# Nanobody swaps against a cadherin domain of human Protocadherin Fat 4

The target was a cadherin domain of human Protocadherin Fat 4, a giant cadherin involved in planar cell polarity. The site lay mostly on β-strands, where a patch of aromatic and aliphatic side chains was bordered by charged residues and loops.

Target sequence: TQPKYITILKEGEPIGTNVISIEAASPRGSEAPVEYYIVSVRCEEKTVGRLFTIGRHTGIIQTAAILDREQGACLYLVDVYAIEKSTAFPRTQRAEVEITLQDINDNPPVF

Starting nanobody (VHH) sequence: DVQLVESGGGLVQPGGSLRLSCAASGFTDDLVIMSWFRQAPGKEREFIGAIIVLNDVTYYAVSEKGRFTISRDNSKNTLYLQMNSLRPEDTAVYYCAARDHRNFRADFDELAYWGQGTLVTVSS

Predicted structure:
């Protein structure tokens, strides 16, 4: 079963803001390091630029651009590969990360 | 669909170098991974390495010892394999392969699109 991660990010956060951490599961321990790679970022089925980065060994996703809603509300879909390097046959797992951009201008109700 | 065509194979002396090309055409905007494989006579297909289209990050098979370099020309949708210090055991048919975002399989060897291959022969 592919892991699926869901999170919310406030618009306008600085570059390098932590978004979410992911972790590849290994049901039987392997001593090989796992490396993480973002392979695509999409907004409503359109491929978009390099808006996020991932720590190769940590799985921590961070912003790589300041994200705002002037281009419209977006559910970002980020596909990540986790690659085990211990074997002659590199094994990969895919994780899907959904990131909803939250509007920071919402006002609370006024009584 | 995506079509992949390899070129640049041929006969080369041991210790020589060769650069293979793979031209991609068709609906290439959705490609996420491009890869090189090879298959020597009588052996199973072997993964060499891959490149991530989003950011050109490369990943090489553990067995590769730095003699091969994968790169890509984004403007021409062309994948390259630079092979240096070639040895007779590098004799094989070399294949280009690719995956788009709709064909997510766990392993690199289950890529959606494959070229027909180009033969590399290393002999004196």
């Amino acid at each position: 079963t592919q892991p699926k991660y869901i999170t919310i990010l406030k618009e306008g956060e600085p570059i390098g803001t932590n978004v979410i951490s992911i972790e590849a599961a290994s049901p039987r321990g392997s001593e090989a390091p796992v490396e993480y790679y973002i392979v695509s970022v999409r907004c409503e089925e359109k491929t978009v630029g390099r808006l996020f980065t991932i720590g190769r060994h940590t799985g921590i996703i961070q912003t790589a651009a300041i994200l705002d809603r002037e281009q419209g509300a977006c559910l970002y879909l980020v596909d990540v590969y986790a690659i085990e390097k211990s074997t002659a046959f590199p094994r990969t797992q895919r994780a899907e990360v959904e990131i909803t951009l939250q509007d920071i201008n919402d006002n609370p109700p006024v009584f | 669909d995506v079509q992949l065509v390899e070129s640049g194979g041929g006969l080369v002396q041991p210790g020589g170098s060769l650069r293979l090309s793979c031209a991609a055409s068709g609906f290439t905007d959705d490609l996420v991974i491009m890869s090189w494989f090879r298959q020597a006579p009588g052996k199973e297909r072997e993964f060499i390495g891959a490149i991530i289209v989003l950011n050109d990050v490369t990943y090489y098979a553990v067995s590769e010892k730095g003699r091969f370099t994968i790169s890509r020309d984004n403007s021409k949708n062309t994948l390259y394999l630079q092979m240096n210090s070639l040895r007779p055991e590098d004799t094989a048919v070399y294949y280009c392969a690719a995956r788009d975002h709709r064909n997510f399989r766990a392993d690199f060897d289950e890529l959606a699109y494959w070229g027909q291959g180009t033969l590399v022969t290393v002999s004196s």

All structures and outcomes here were predicted by a computer model that scores the interface, and none was measured. Numbering runs sequentially along each chain and follows no antibody scheme.

In the starting model, the binder's CDR2 lay across target Tyr37, Ile38, Val39 and Arg50, while CDR3 reached target Arg42, Asp79, Tyr81, Ile83, Thr92 and Arg94. Each variant was built on and compared with the reference, meaning the best design up to that point.

## I52M and A106H

Together, I52M and A106H were predicted to be harmless but no help, so the starting design remained the reference. In CDR2, Ile52 had rested against target Tyr37 and Val39, whereas methionine kept only Tyr37. In CDR3, the backbone hydrogen bond from Ala106 to target Thr92 gave way to a glancing histidine contact. Binder Leu54 meanwhile exchanged target Arg50 for Ser40.

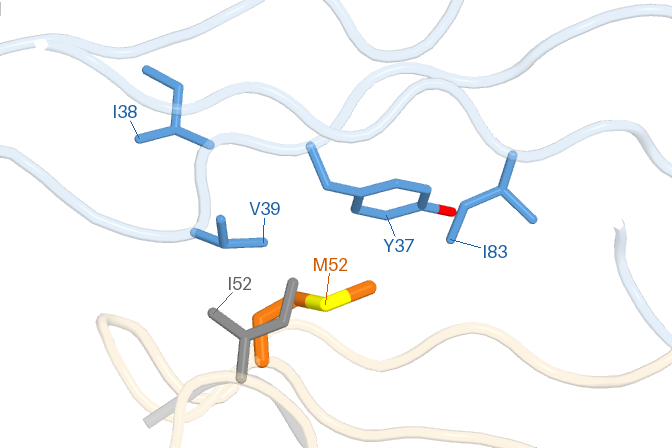
The I52M swap near Tyr37 and Val39, with the old side chain in gray, the new one in orange and target residues in blue. Here and below, any dashes link polar atoms that lie close in one sampled model; the description keeps to bonds found in a majority of the models.

## H101Y

With H101Y, the modelled interface improved, and this variant became the reference. His101 in CDR3 had touched target Arg42, and tyrosine kept that contact while extending to Ser40. In CDR1, Asp30 gained a salt bridge with the same arginine, and Val32 met target Val39. The larger ring may have helped position the arginine for pairing, outweighing lost contacts with target Arg50 and Pro90.

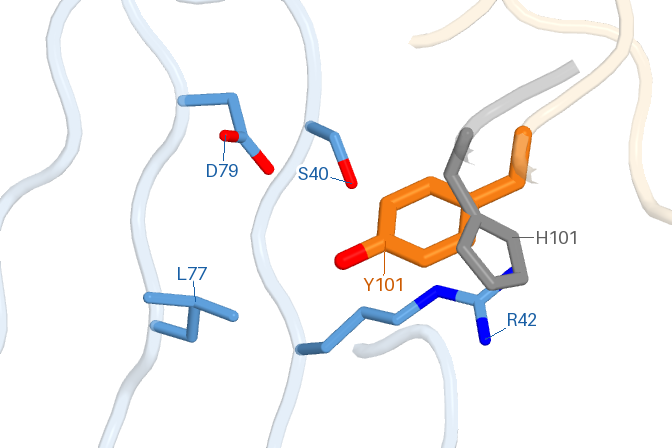
The H101Y swap with target Ser40, Arg42, Leu77 and Asp79.

## D30R

The D30R swap was predicted to weaken binding greatly and was dropped. Binder Asp30 had paired with target Arg42 and hydrogen-bonded to Thr47, but arginine found no lasting partner. The salt bridge from binder Arg105 to target Asp79 also disappeared. Placing a positive charge near the target's arginine probably turned attraction into repulsion.

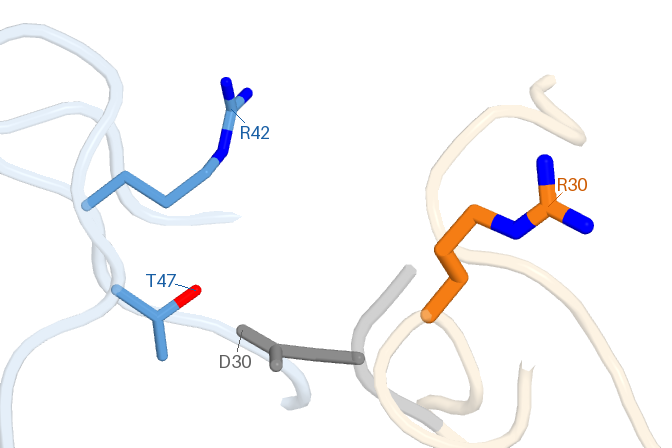
The D30R swap with target Arg42 and Thr47.

## R99D and Y101R

The variant carrying R99D and Y101R in CDR3 was inferior by the score and was not kept. Binder Arg99 had only grazed target Tyr81, and aspartate made no stable contact. Binder Arg101 reached target Glu45 and hydrogen-bonded to its backbone, but it also sat close to target Arg42, which lost its bridge to binder Asp30. Repulsion between the arginines was a plausible cause, though neither swap was tested alone.

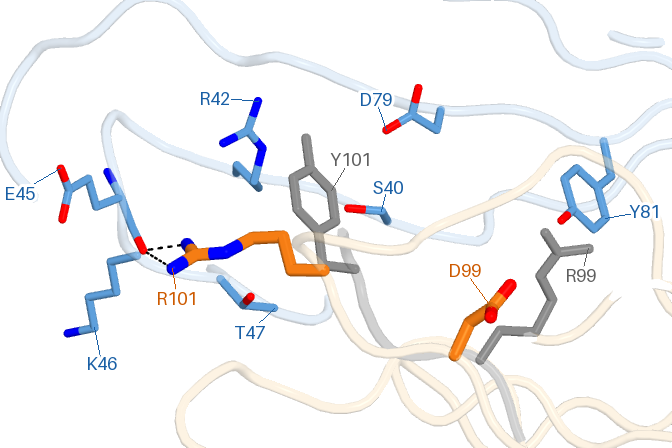
The Y101R and R99D swaps with target Ser40, Arg42, Glu45 and Tyr81.

## D30N

D30N was predicted to be harmful, so aspartate stayed. Asparagine is about the same size but neutral, and it merely brushed target Arg42, without the salt bridge or the hydrogen bond to Thr47. Binder Val32 and Tyr101 also lost touch with target Val39 and Ser40, respectively. Such a conservative swap suggested that the negative charge itself mattered here.

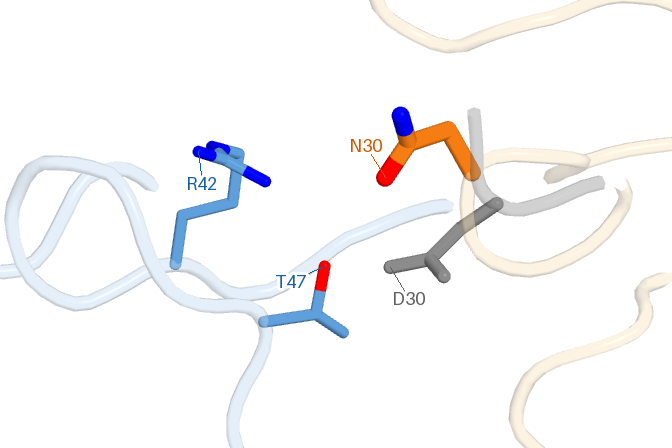
The D30N swap beside target Arg42 and Thr47.

## N55Q and R105Y

The modelled interface deteriorated under N55Q and R105Y, and the reference stood. In CDR2, Gln55 kept the backbone hydrogen bond to target Arg50 and added contacts with Tyr37 and the Ile38 backbone. In CDR3, Arg105 had formed salt bridges with target Asp79 and Glu96 despite lying near Arg94, whereas tyrosine simply leaned on Arg94. Binder Asp30 lost its partners too. The missing charge pairs may have outweighed whatever glutamine added.

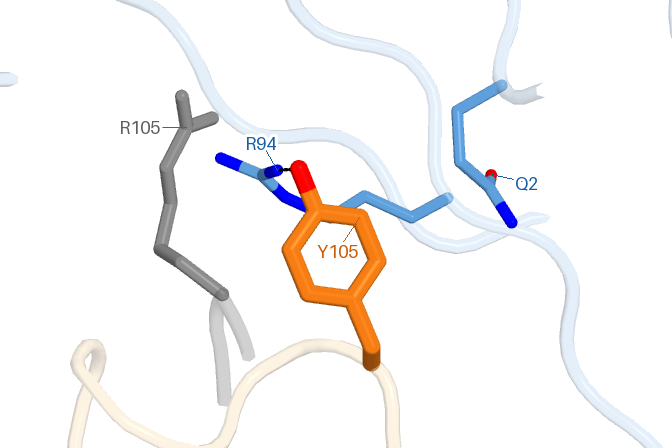
The R105Y swap with target Gln2 and Arg94, the old binder overlaid on the new pose.

## D30Y and F104I

Combining D30Y with F104I was predicted to weaken binding, and neither was retained. Binder Tyr30 scarcely reached target Arg42 and could not replace the salt bridge. In CDR3, Phe104 had spanned target Val39, Asp79, Tyr81 and Arg94, while the smaller isoleucine met only Arg94. Either the lost charge or the lost aromatic surface could have been responsible.

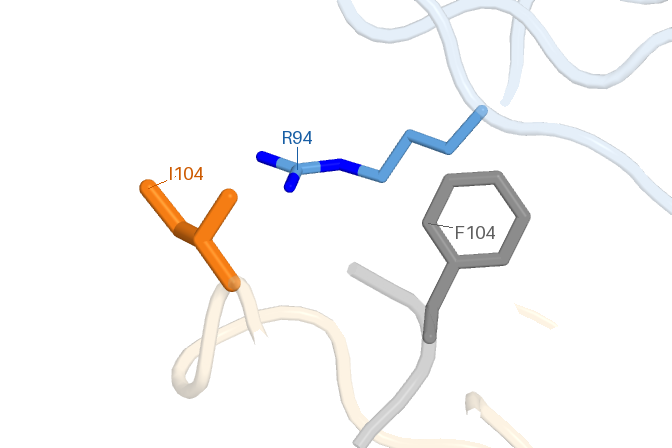
The F104I swap with target Arg94, the old binder superposed on the new pose.

## V32D and R105L

V32D with R105L proved inferior to the reference by the score and was set aside. Binder Asp32 still touched target Val39, as valine had, but put a charge against a nonpolar side chain. Binder Leu105 lay against target Arg94 without the former bridges to Asp79 and Glu96. The nanobody also shifted, and its Asp30 came away from target Arg42 and Thr47, leaving several possible causes.

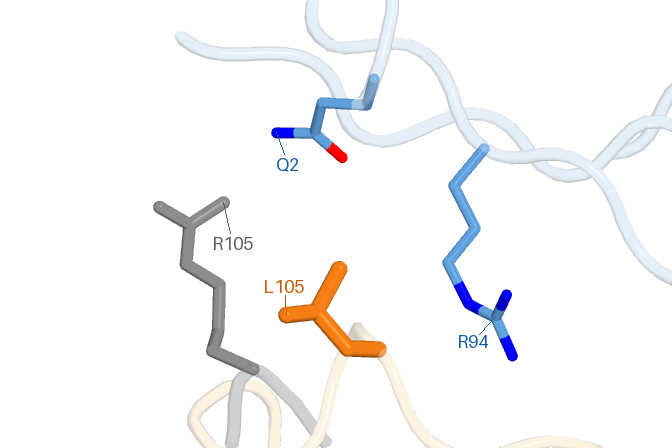
The R105L swap with target Gln2 and Arg94, the old binder placed on the new pose.

## N55I

On its own, N55I was predicted to be very harmful and was discarded. Binder Asn55 had rested on target Arg50 and made a backbone hydrogen bond to it. The model could not place the isoleucine variant reliably, so there were no new contacts to interpret. A β-branched side chain with no polar group may have suited this part of CDR2 poorly.

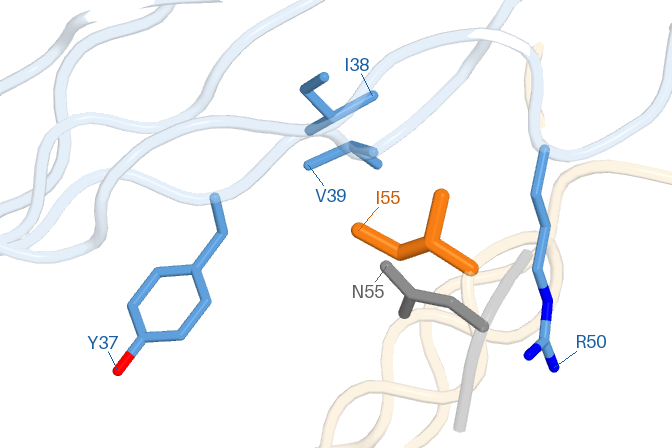
The N55I swap with target Tyr37, Ile38, Val39 and Arg50, the variant overlaid on the earlier design's pose.

## I33F and Y59V

I33F and Y59V left the modelled interface about as good as before and were not carried forward. In CDR1, Ile33 had contacted target Val39 and Tyr81, and phenylalanine touched Tyr81 and Ile83 instead. In CDR2, Val59 preserved the tyrosine's contacts with target Tyr37 and Ile83 and added Lys85. Both positions seemed to accept other hydrophobic shapes, although opposing effects could have cancelled.

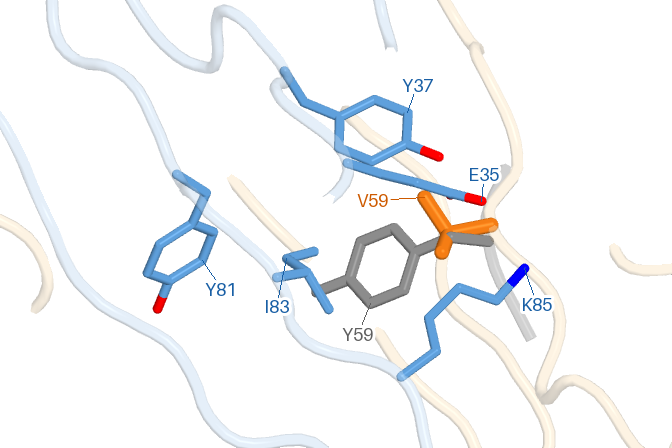
The Y59V swap with target Tyr37, Ile83 and Lys85.

## D30Q and V57W

With D30Q and V57W, the modelled interface deteriorated sharply, and the reference was unchanged. Binder Gln30 held neither target Arg42 nor Thr47. In CDR2, Trp57 sat on target Tyr37 as valine had, gaining no new partner for its bulk, and the binder moved on the site. The loss fitted the earlier replacements of binder Asp30, but tryptophan may have added to it.

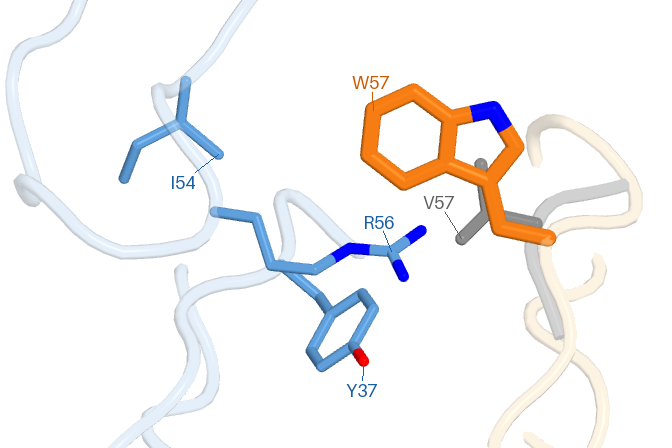
The V57W swap with target Tyr37, Ile54 and Arg56.

## I52Y

The I52Y variant was far inferior by the score and went no further. Binder Ile52 had nestled against target Tyr37 and Val39, and with tyrosine there the model found no dependable arrangement of the complex. Since flexible methionine had been tolerated, a rigid ring was perhaps too large for the space.

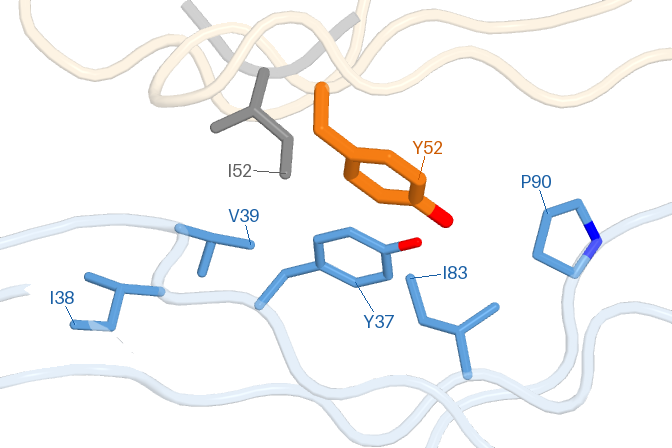
The I52Y swap with target Tyr37, Ile38, Val39 and Ile83.

## I33L and N55Y

I33L and N55Y were together predicted to strengthen binding, and both joined H101Y in the new reference. Binder Leu33 kept target Tyr81 but released Val39. Binder Tyr55 lay against target Ile38 and Arg50 and hydrogen-bonded to the backbone of Phe52. Elsewhere, binder Leu54 gained target Val41 and Arg50, and binder Asp29 formed a salt bridge with target Arg42.

Tyrosine offers a flat ring for packing and a hydroxyl that can reach exposed backbone, both of which isoleucine lacks. That made it an appealing explanation, but its share could not be separated from that of I33L.

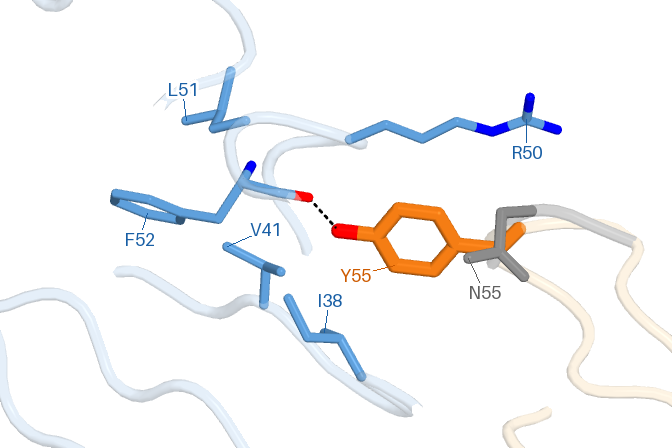
The N55Y swap with target Ile38, Val41, Arg50 and Phe52.

## A106R and D109F

The CDR3 swaps A106R and D109F were predicted to be helpful, and the variant took over as the reference. Neither old residue had held a persistent contact in the previous reference. Binder Arg106 now touched target Gln2, and binder Phe109 covered target Ile83, Pro90 and Thr92, a largely nonpolar surface likely to suit a ring better than a carboxylate. Binder Asp107 and the backbone of Phe108 gained hydrogen bonds to target Thr92. In exchange, framework Phe47 left target Pro90, and binder Phe104 left target Val39 and Asp79.

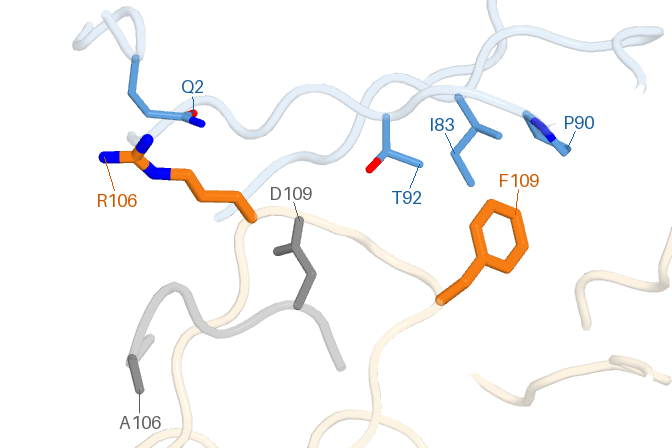
The A106R and D109F swaps with target Gln2, Ile83, Pro90 and Thr92, the old binder overlaid on the new pose.

## Y55N and Y101H

Restoring two starting residues through Y55N and Y101H was predicted to weaken binding, so both tyrosines stayed. Binder Asn55 kept target Arg50 but lost Ile38 and the Phe52 backbone, while binder His101 kept target Arg42 but lost Ser40. The salt bridges from binder Asp29 and Asp30 vanished as well. This agreed with the earlier result for H101Y, without showing how much Tyr55 contributed by itself.

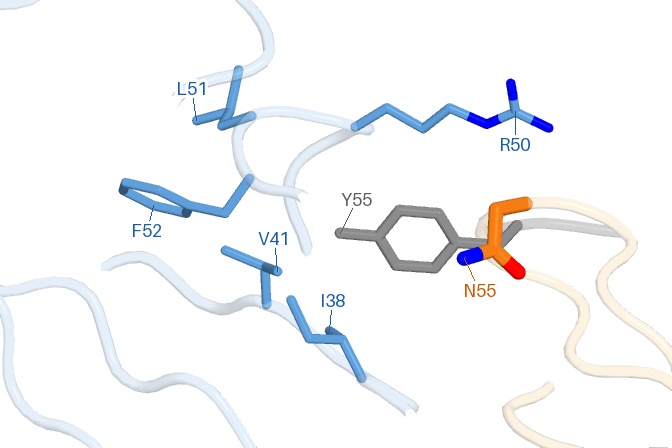
The Y55N swap with target Ile38, Arg50 and Phe52.

## I52L

After I52L, the modelled interface deteriorated, and isoleucine was retained. Leucine touched the same target residues, Tyr37 and Val39, so its own contacts did not explain the result. Farther away, binder Leu54 lost target Thr47 and binder Phe109 lost target Ile83, although binder Phe104 gained packing. Different branching may have subtly changed how the loops were seated.

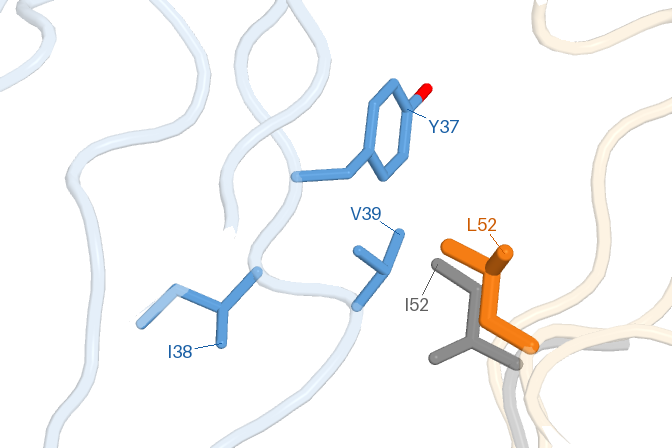
The I52L swap with target Tyr37, Ile38 and Val39.

## R106D

R106D was predicted to be essentially neutral, and the reference kept its arginine. Aspartate traded the contact with target Gln2 for a backbone hydrogen bond to Thr92. Tolerance of either charge hinted that D109F had supplied more of the earlier paired gain. Binder Asp29 and Asp30 also lost their bridges to target Arg42, and the contacts did not explain why this cost so little.

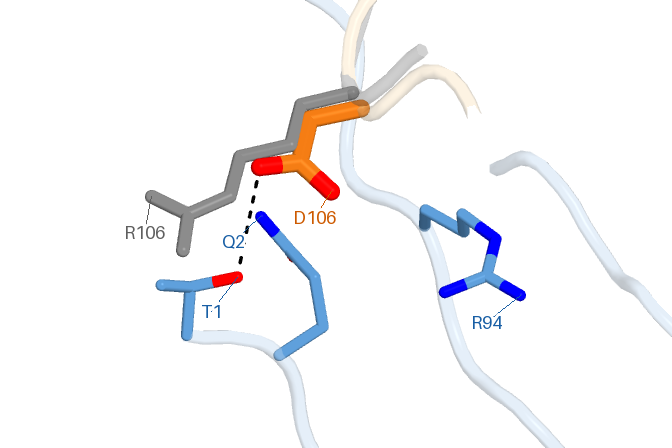
The R106D swap with target Thr1, Gln2 and Arg94.

## The design with I33L, N55Y, H101Y, A106R and D109F

The best design overall carried these five swaps. It was far superior to the starting nanobody by the score, and its interface was modelled with confidence.

Final sequence: DVQLVESGGGLVQPGGSLRLSCAASGFTDDLVLMSWFRQAPGKEREFIGAIIVLYDVTYYAVSEKGRFTISRDNSKNTLYLQMNSLRPEDTAVYYCAARDYRNFRRDFFELAYWGQGTLVTVSS

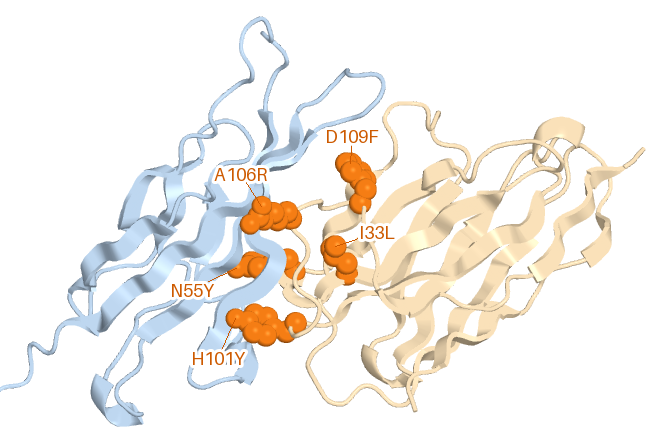
The whole final complex, with the target in pale blue, the binder in pale orange and side chains that differ from the start as orange spheres.

## What the predictions favored

Around target Arg42, the predictions favored aspartate at binder position 30 and tyrosine at 101, with Asp29 joining in. Every variant that replaced Asp30 fared worse, including one with only the change to asparagine, although the modelled salt bridge did not always track the outcome.

Along target Tyr37 to Val41 and Arg50, they favored a closely fitted CDR2, with isoleucine at 52, Leu54 alongside and tyrosine at 55 reaching the target backbone. That tyrosine's gain came together with leucine at 33. Over target Tyr81, Ile83, Pro90 and Thr92, the preferred design placed the aromatic rings of binder Phe108 and Phe109. Binder Phe104 and Arg105 seemed worth keeping, on the evidence of paired swaps only, while positions 33, 59 and 106 appeared more permissive.

The binder changes to avoid, by these predictions, were a neutral or positive residue at 30, tyrosine or even leucine at 52, isoleucine at 55, and probably any added positive charge beside target Arg42.